# Reading a minibinder interface, one candidate at a time

An arginine at the start of a glycine-rich loop stands out in this site on UPF0346 protein Q75_08070 from Bacillus coahuilensis. Around it lie more basic residues, aromatic rings and methionines. The binder is a 91-residue minibinder. All structures and outcomes here are computer predictions, not measurements.

Target sequence: MRKSFYHFLMRYRGGRPGDDISEFAEAAFLDHGFPKATEDYHEICHYLELNGDYLSSMTTFDKVYEEYLIWEK

Starting binder: GITKEQIIEILRNLFNQLRDAGLISEEDVEDLMDIVEHMVNRRPYEDDESAWIGFESPLETAADLLADLVEPETFERFAERARRAYRAAAN

This is the structural model for those sequences.
Amino acid sequence: MRKSFYHFLMRYRGGRPGDDISEFAEAAFLDHGFPKATEDYHEICHYLELNGDYLSSMTTFDKVYEEYLIWEK
Amino acid sequence: GITKEQIIEILRNLFNQLRDAGLISEEDVEDLMDIVEHMVNRRPYEDDESAWIGFESPLETAADLLADLVEPETFERFAERARRAYRAAAN
């Protein structure tokens, strides 16, 4: 099973209302177009800039991506 | 009610059954357990509805993450066993 950014993000599903990271994880899960296999920061960034209306801030993505890089090791 | 430990064990048993059926590897079980344990352990279980969501969300997540390895219909057959185990433990 691939250990992509999407797979890491899914651990944040089911959080409290108002938790930006949990809301991001829920929205990504419902987004059938999300690039589930990619690990590339710029590719995900590009996708979210074009299709990520559900994401309140790219800061939320950046926080999770930084954690993903730590976890991936 | 049901505890976090019981939910984790039901999910582990599900993944072990998929492995024993030859559908996923032991590494896949370990990867899935890392994700679902995180999900289960971070949720507050304040009532029966919260506990159910704390079980169902990891189950749905596993189905999605396994979509390339396990046909959805096949996964649902195993998942229904897990749901029955949940209902028995929660009563």

Each candidate makes replacements in the incumbent, the best binder so far, and is compared with it.

## 1. What does Glu71 to Pro do?

The binder's Glu71 sits in a loop, without lasting target contact.

Result: Predicted affinity is essentially unchanged, and the incumbent stays. Proline also makes no steady contact, and a new salt bridge from binder Asp68 to target Arg2 brings no evident benefit.

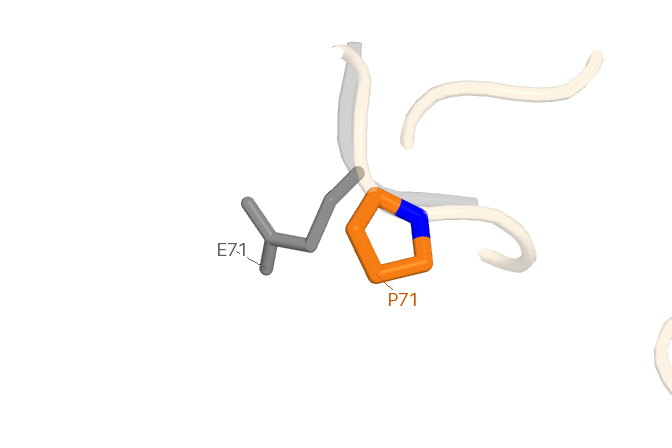
Glu71 to Pro, with no target residue near enough to draw; close-ups show old side chains gray, new ones orange and target residues blue. Each close-up shows one of several predicted models, with close polar atoms joined by dashes; the text follows the consensus of the predictions, so the two can differ.

## 2. How do Glu27 to Asp, Glu60 to Leu, Leu65 to Met and Glu71 to Asp fare?

In helix 3, Glu60 forms a salt bridge with target Arg13, and Leu65 rests against target Tyr6 and His7. Glu27 and Glu71 lack steady contacts.

Result: The set is predicted to impair binding and is dropped. Leu60 only grazes target Arg13 and Phe29, while Met65 trades target Tyr6 for Met1. The lost charge pair may be partly responsible.

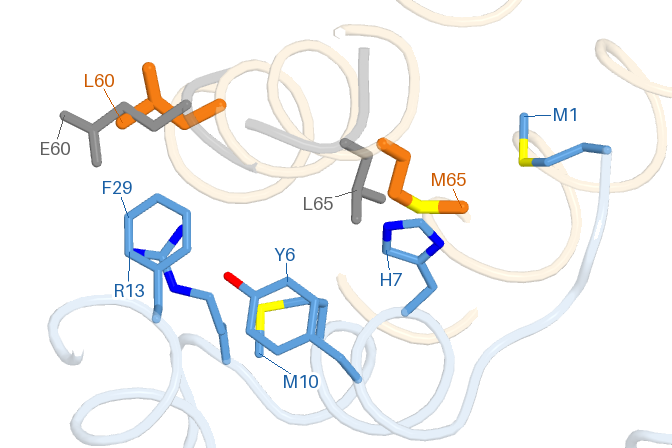
Leu65 to Met and Glu60 to Leu, with target Tyr6, His7, Arg13 and Phe29.

## 3. What follows from Met39 to Asn?

Met39, in helix 2, lies against target Arg11 and Arg13.

Result: Predicted affinity increases, and this candidate becomes the incumbent. Asn39 hydrogen-bonds to the backbone of target Met10, Arg11 and Arg13. Its small amide probably satisfies polar groups that methionine could only cover.

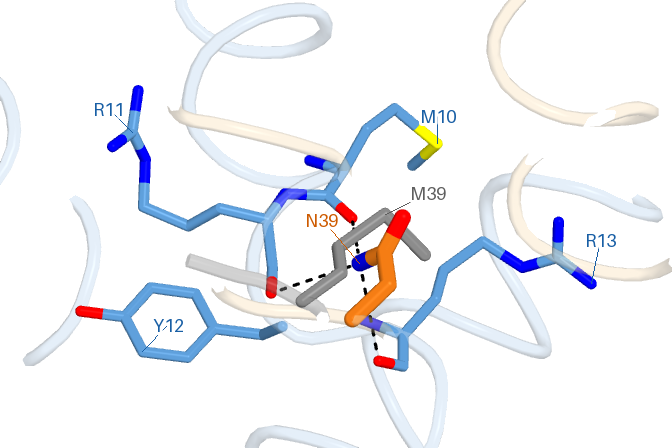
Met39 to Asn, with target Met10, Arg11, Tyr12 and Arg13.

## 4. What about Asp28 to Val, Asn39 to Asp, Arg42 to Tyr and Arg43 to Ser?

Asp28 hydrogen-bonds to target Met1, Asn39 to the target backbone, and Arg43 to target Gly14. Arg42 engages target Tyr12, Asp19 and Ser22.

Result: Predicted affinity decreases sharply, and the incumbent stays. The binder cannot be placed reliably, so new contacts are unknown. Asp39 is one suspect, since a carboxylate cannot donate hydrogen bonds to backbone carbonyls.

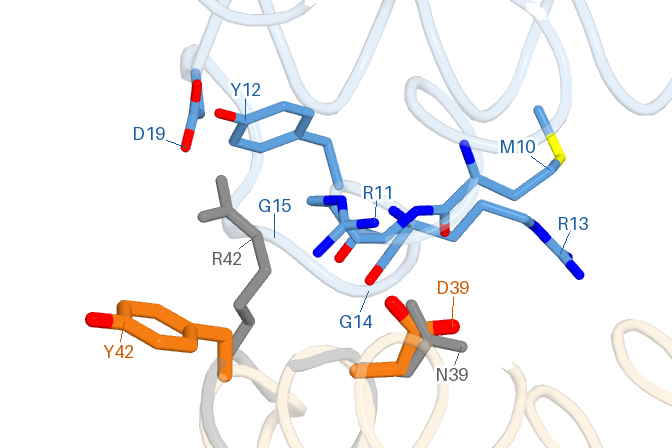
Arg42 to Tyr and Asn39 to Asp, overlaid on the earlier pose near target Met10 through Gly15 and Asp19.

## 5. How does Asp31 to Phe compare?

Asp31, in helix 2, pairs with target Lys3.

Result: The replacement is predicted to impair binding and is discarded. The ring meets target Met1, His7 and Trp71, which apparently does not repay losing the salt bridge and binder Leu65's contact with target Tyr6.

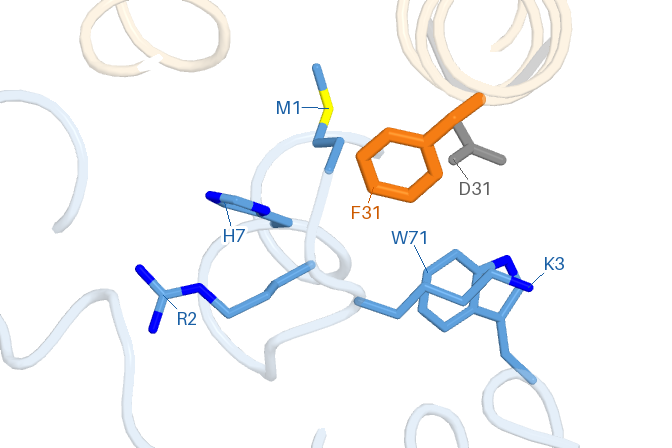
Asp31 to Phe, with target Met1, Lys3, His7 and Trp71.

## 6. What does Ser57 to Thr do?

Ser57, in helix 3, hydrogen-bonds to target Arg13 through backbone and side chain.

Result: Predicted binding holds level, so serine stays. Threonine keeps the backbone bond and exchanges the side-chain bond for packing, seemingly an even trade.

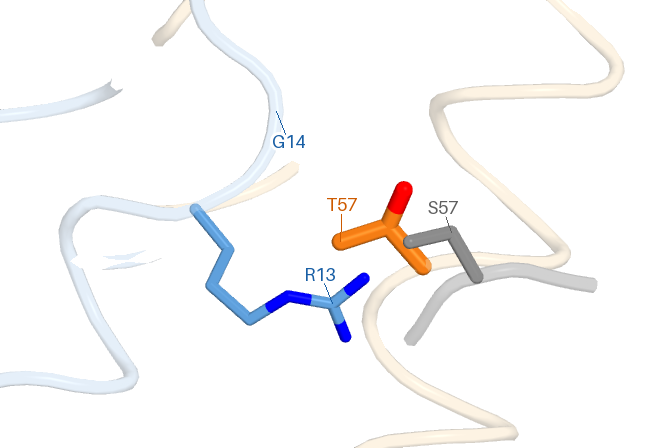
Ser57 to Thr, with target Arg13 and Gly14.

## 7. How do Glu27 to Arg, Asp28 to Gln, Asp34 to Tyr and Arg43 to Gln fare?

Asp34 forms a salt bridge with target Arg11. Asp28 and Arg43 hydrogen-bond to target Met1 and Gly14 respectively, while Glu27 has no steady partner.

Result: A large decrease in predicted affinity rules the set out. Tyr34 contacts target Arg11 and Trp71 without the charge pair, Gln28 loses Met1, and Gln43 merely leans on Gly14. Removing acids beside a basic surface plausibly contributes.

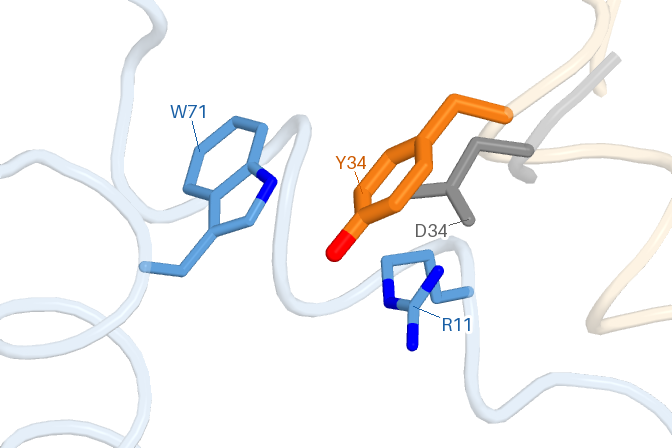
Asp34 to Tyr, with target Arg11 and Trp71.

## 8. What follows from Leu65 to Phe and Asp68 to Pro?

Both lie in helix 3. Leu65 touches target Tyr6, His7 and Met10; Asp68 has no lasting contact.

Result: Predicted affinity decreases, and neither is kept. Phe65 retains only target His7. The ring may fit poorly, or proline may disturb the helix.

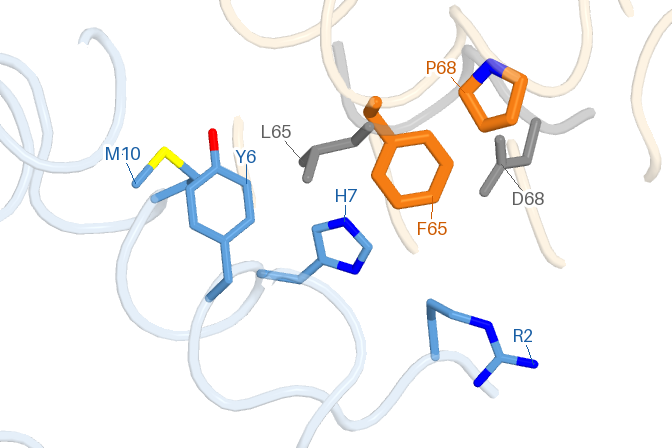
Leu65 to Phe and Asp68 to Pro, with target Arg2, Tyr6, His7 and Met10.

## 9. What about Glu27 to Asp and Asp28 to Ile?

In helix 2, Asp28 hydrogen-bonds to the backbone of target Met1, while Glu27 makes no steady contact.

Result: The pair is predicted to impair binding and is set aside. Ile28 sits against target Met1 but its side chain cannot hydrogen-bond, a possible cause.

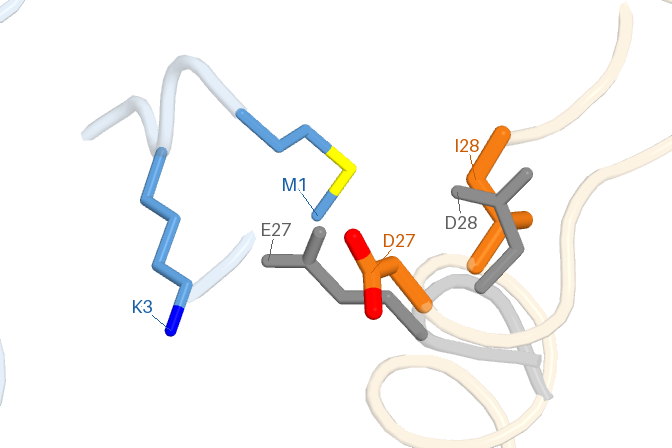
Asp28 to Ile and Glu27 to Asp, with target Met1 and Lys3.

## 10. How do Arg42 to Tyr, Arg43 to Ala, Gly54 to Ala and Ala67 to Ser compare?

Arg42, at the end of helix 2, engages target Tyr12, Asp19 and Ser22. Arg43 contacts target Gly14. The other positions lack steady contacts.

Result: Together they are predicted to improve binding, and all four enter the incumbent. Tyr42 lies against target Tyr12 and Gly15 and hydrogen-bonds to Asp19; Ala43 just brushes Gly14. Shedding positive charge near the target's arginines may help, but no replacement is isolated here.

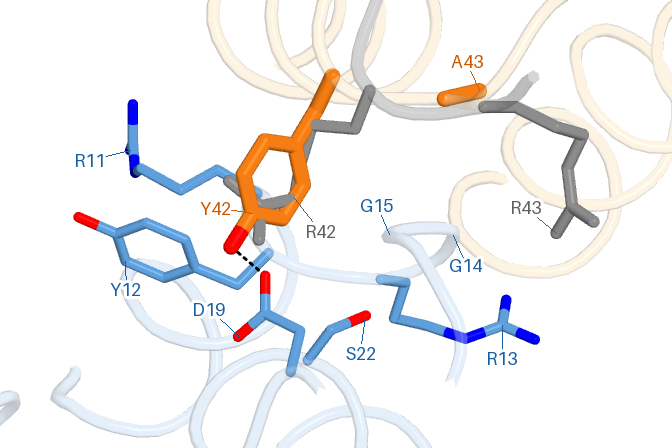
Arg42 to Tyr and Arg43 to Ala, with target Tyr12, Gly14, Gly15, Asp19 and Ser22.

## 11. What do Leu32 to Arg, Asn39 to His, Glu46 to Arg and Asp64 to Gly do?

Leu32 touches target Met1, Asn39 bonds to the target backbone, and Glu46 pairs with target Arg16. Asp64 engages target Tyr6, Phe29 and Lys36.

Result: Predicted affinity decreases steeply; the incumbent stands. His39 only rests on target Arg13, Arg32 skims target His7, and Arg46 and Gly64 lose their partners. The combined loss of polar contacts probably explains it.

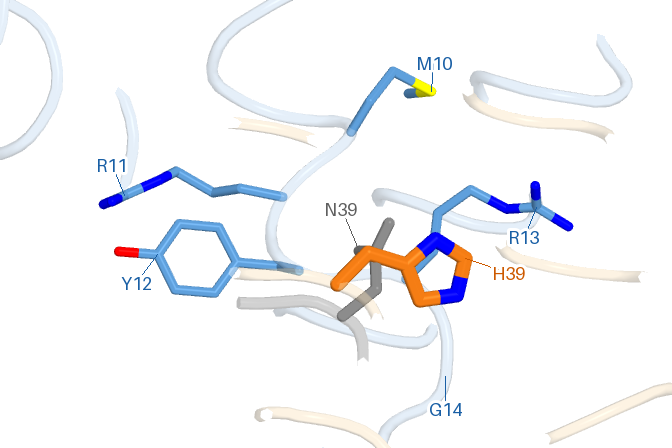
Asn39 to His, with target Met10 through Gly14.

## 12. How do Leu32 to Val and Ile35 to Tyr fare?

In helix 2, Leu32 touches target Met1, and Ile35 touches target Met10 and Arg11.

Result: The pair is predicted to impair binding greatly and is rejected. Both keep their partners, but binder His38, Asn39 and Ser57 lose hydrogen bonds. The bulky tyrosine may wedge the surfaces apart.

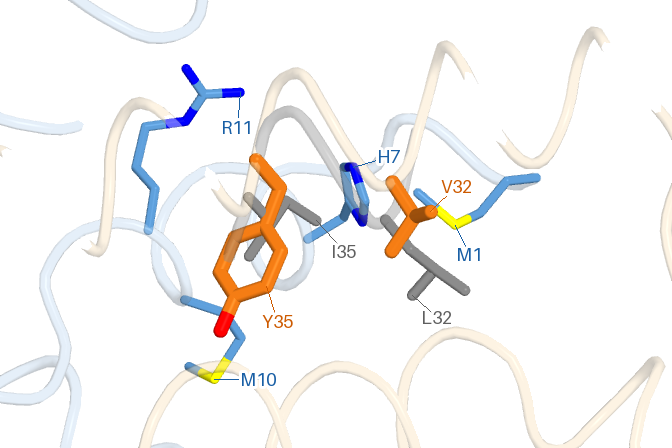
Ile35 to Tyr and Leu32 to Val, with target Met1, His7, Met10 and Arg11.

## 13. What follows from Asn39 to Asp, Pro44 to Glu, Ser57 to Trp and Leu65 to Arg?

Asn39 bonds to the target backbone and Ser57 to target Arg13. Pro44 touches target Arg16, and Leu65 meets target Tyr6, His7 and Met10.

Result: Predicted affinity decreases drastically, and nothing carries forward. No dependable arrangement of the complex emerges. Asp39 is again suspect, though tryptophan's bulk or arginine's charge could also be responsible.

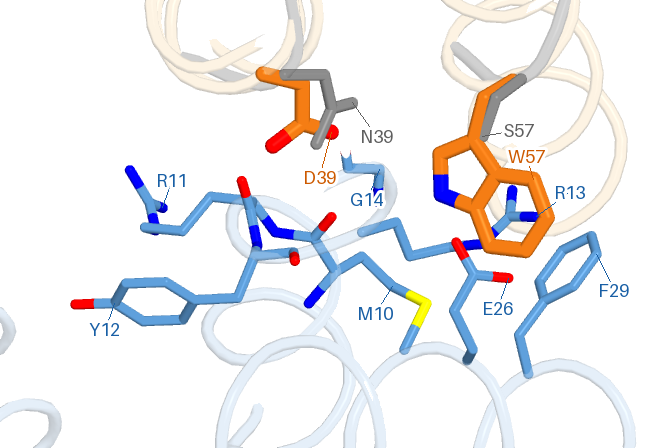
Ser57 to Trp and Asn39 to Asp, overlaid on the earlier pose near target Met10 through Gly14, Glu26 and Phe29.

## 14. What about Ile35 to Val and Ser57 to Thr?

Ile35 lies against target Met10 and Arg11, and Ser57 hydrogen-bonds to target Arg13.

Result: Predicted affinity increases, making this the incumbent. Val35 adds target His7 to its contacts, and Thr57 leans on Arg13 while keeping the backbone bond. Threonine alone was neutral in an earlier incumbent, so a snugger fit by valine is the likelier explanation.

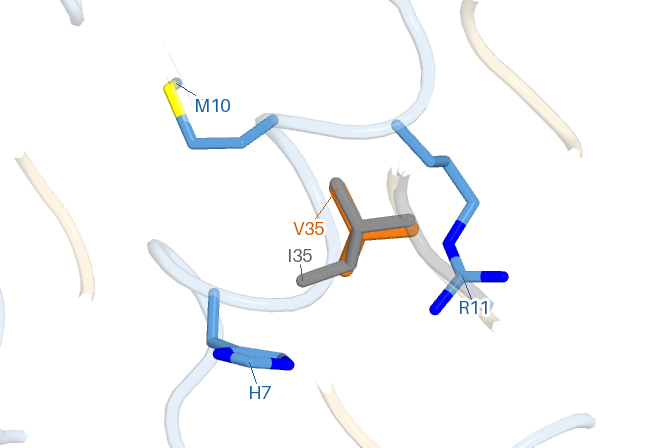
Ile35 to Val, with target His7, Met10 and Arg11.

## 15. How does Tyr42 to Arg compare?

Tyr42 touches target Tyr12 and Gly15 and hydrogen-bonds to Asp19.

Result: The reversal is predicted to impair binding, so tyrosine stays. Arginine regains the salt bridge to target Asp19 and the bond to Ser22, but binder His38 loses target Tyr12 and the Arg11 backbone. Tyrosine seems to support its neighbour better.

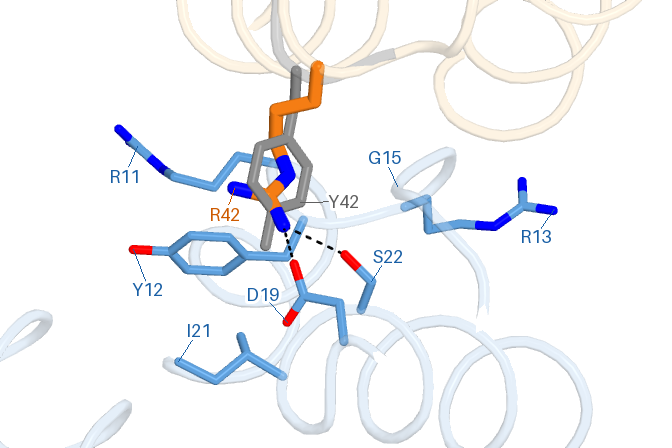
Tyr42 to Arg, with target Tyr12, Gly15, Asp19 and Ser22.

## 16. What does Leu65 to Phe do alone?

Leu65 now rests against target Tyr6 and His7.

Result: Predicted affinity decreases, and leucine remains. The ring also reaches target Met10, but binder Asp64 loses packing with Tyr6 and binder Asp28 with Met1. The extra bulk may unsettle the fit.

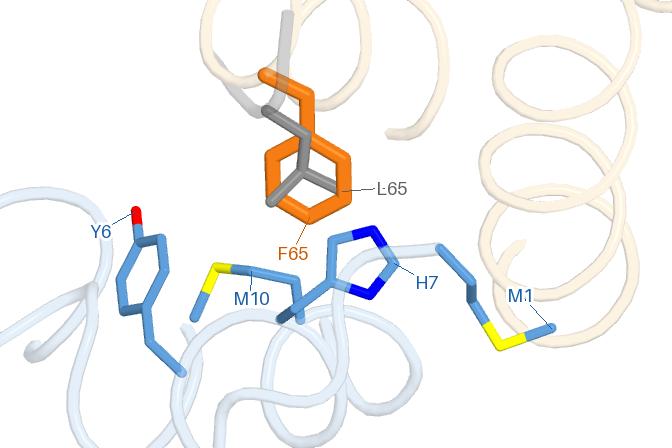
Leu65 to Phe, with target Met1, Tyr6, His7 and Met10.

## 17. How do Asp31 to Asn, Ala43 to Glu, Glu46 to Lys and Asp64 to Thr fare?

Asp31 and Ala43 lightly touch target His7 and Gly14 respectively. Glu46 pairs with target Arg16, and Asp64 engages target Tyr6, Phe29 and Lys36.

Result: The set is predicted to impair binding severely and is dropped. Glu43 bonds to the target's Arg16 backbone, but Lys46 brings like charge near that arginine. Thr64 keeps its packing yet loses the polar contacts. Electrostatics is the probable problem.

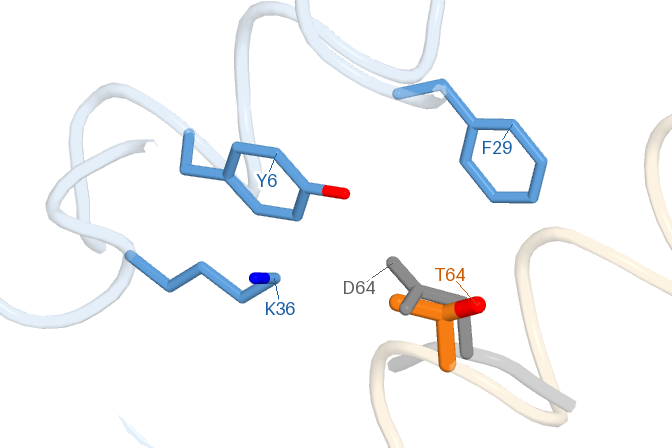
Asp64 to Thr, with target Tyr6, Phe29 and Lys36.

## 18. What follows from His38 to Trp?

His38, in helix 2, touches target Arg11 and Tyr12 and hydrogen-bonds to the Arg11 backbone.

Result: Predicted affinity decreases greatly; histidine stays. Tryptophan keeps the packing but loses the hydrogen bond, suggesting that ring size and donor placement matter here.

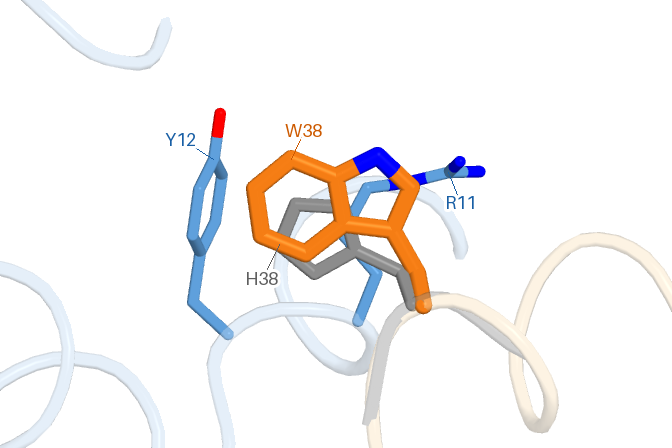
His38 to Trp, with target Arg11 and Tyr12.

## What the target asks of a binder

Candidate 14 is the best overall, with a confidently modelled interface and much higher predicted affinity than the start. It carries Val35, Asn39, Tyr42, Ala43, Ala54, Thr57 and Ser67.

Final binder: GITKEQIIEILRNLFNQLRDAGLISEEDVEDLMDVVEHNVNYAPYEDDESAWIAFETPLETAADLLSDLVEPETFERFAERARRAYRAAAN

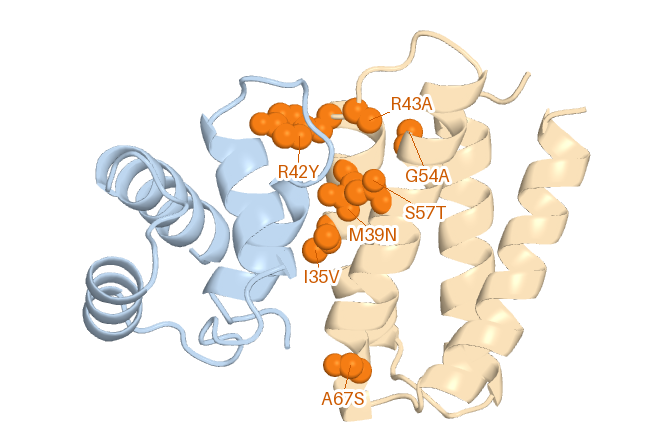
The final complex, with the target pale blue, the binder pale orange and changed side chains as orange spheres.

The predictions favor binder His38 and Asn39 hydrogen-bonding to the target backbone between Met10 and Arg13, with Tyr42 against target Tyr12 and Asp19. They favor modest hydrophobic side chains at binder positions 35 and 65, and serine or threonine at 57.

They also favor keeping the acids that face the target's basic residues: binder Asp34 with Arg11, Glu46 with Arg16, Glu60 with Arg13, and Asp64 with Lys36. Evidence for these comes only from combined replacements.

The predictions argue against larger rings at binder positions 31, 38 and 65 and, less directly, against tyrosine at 35, aspartate or histidine at 39, and positive charge at 46.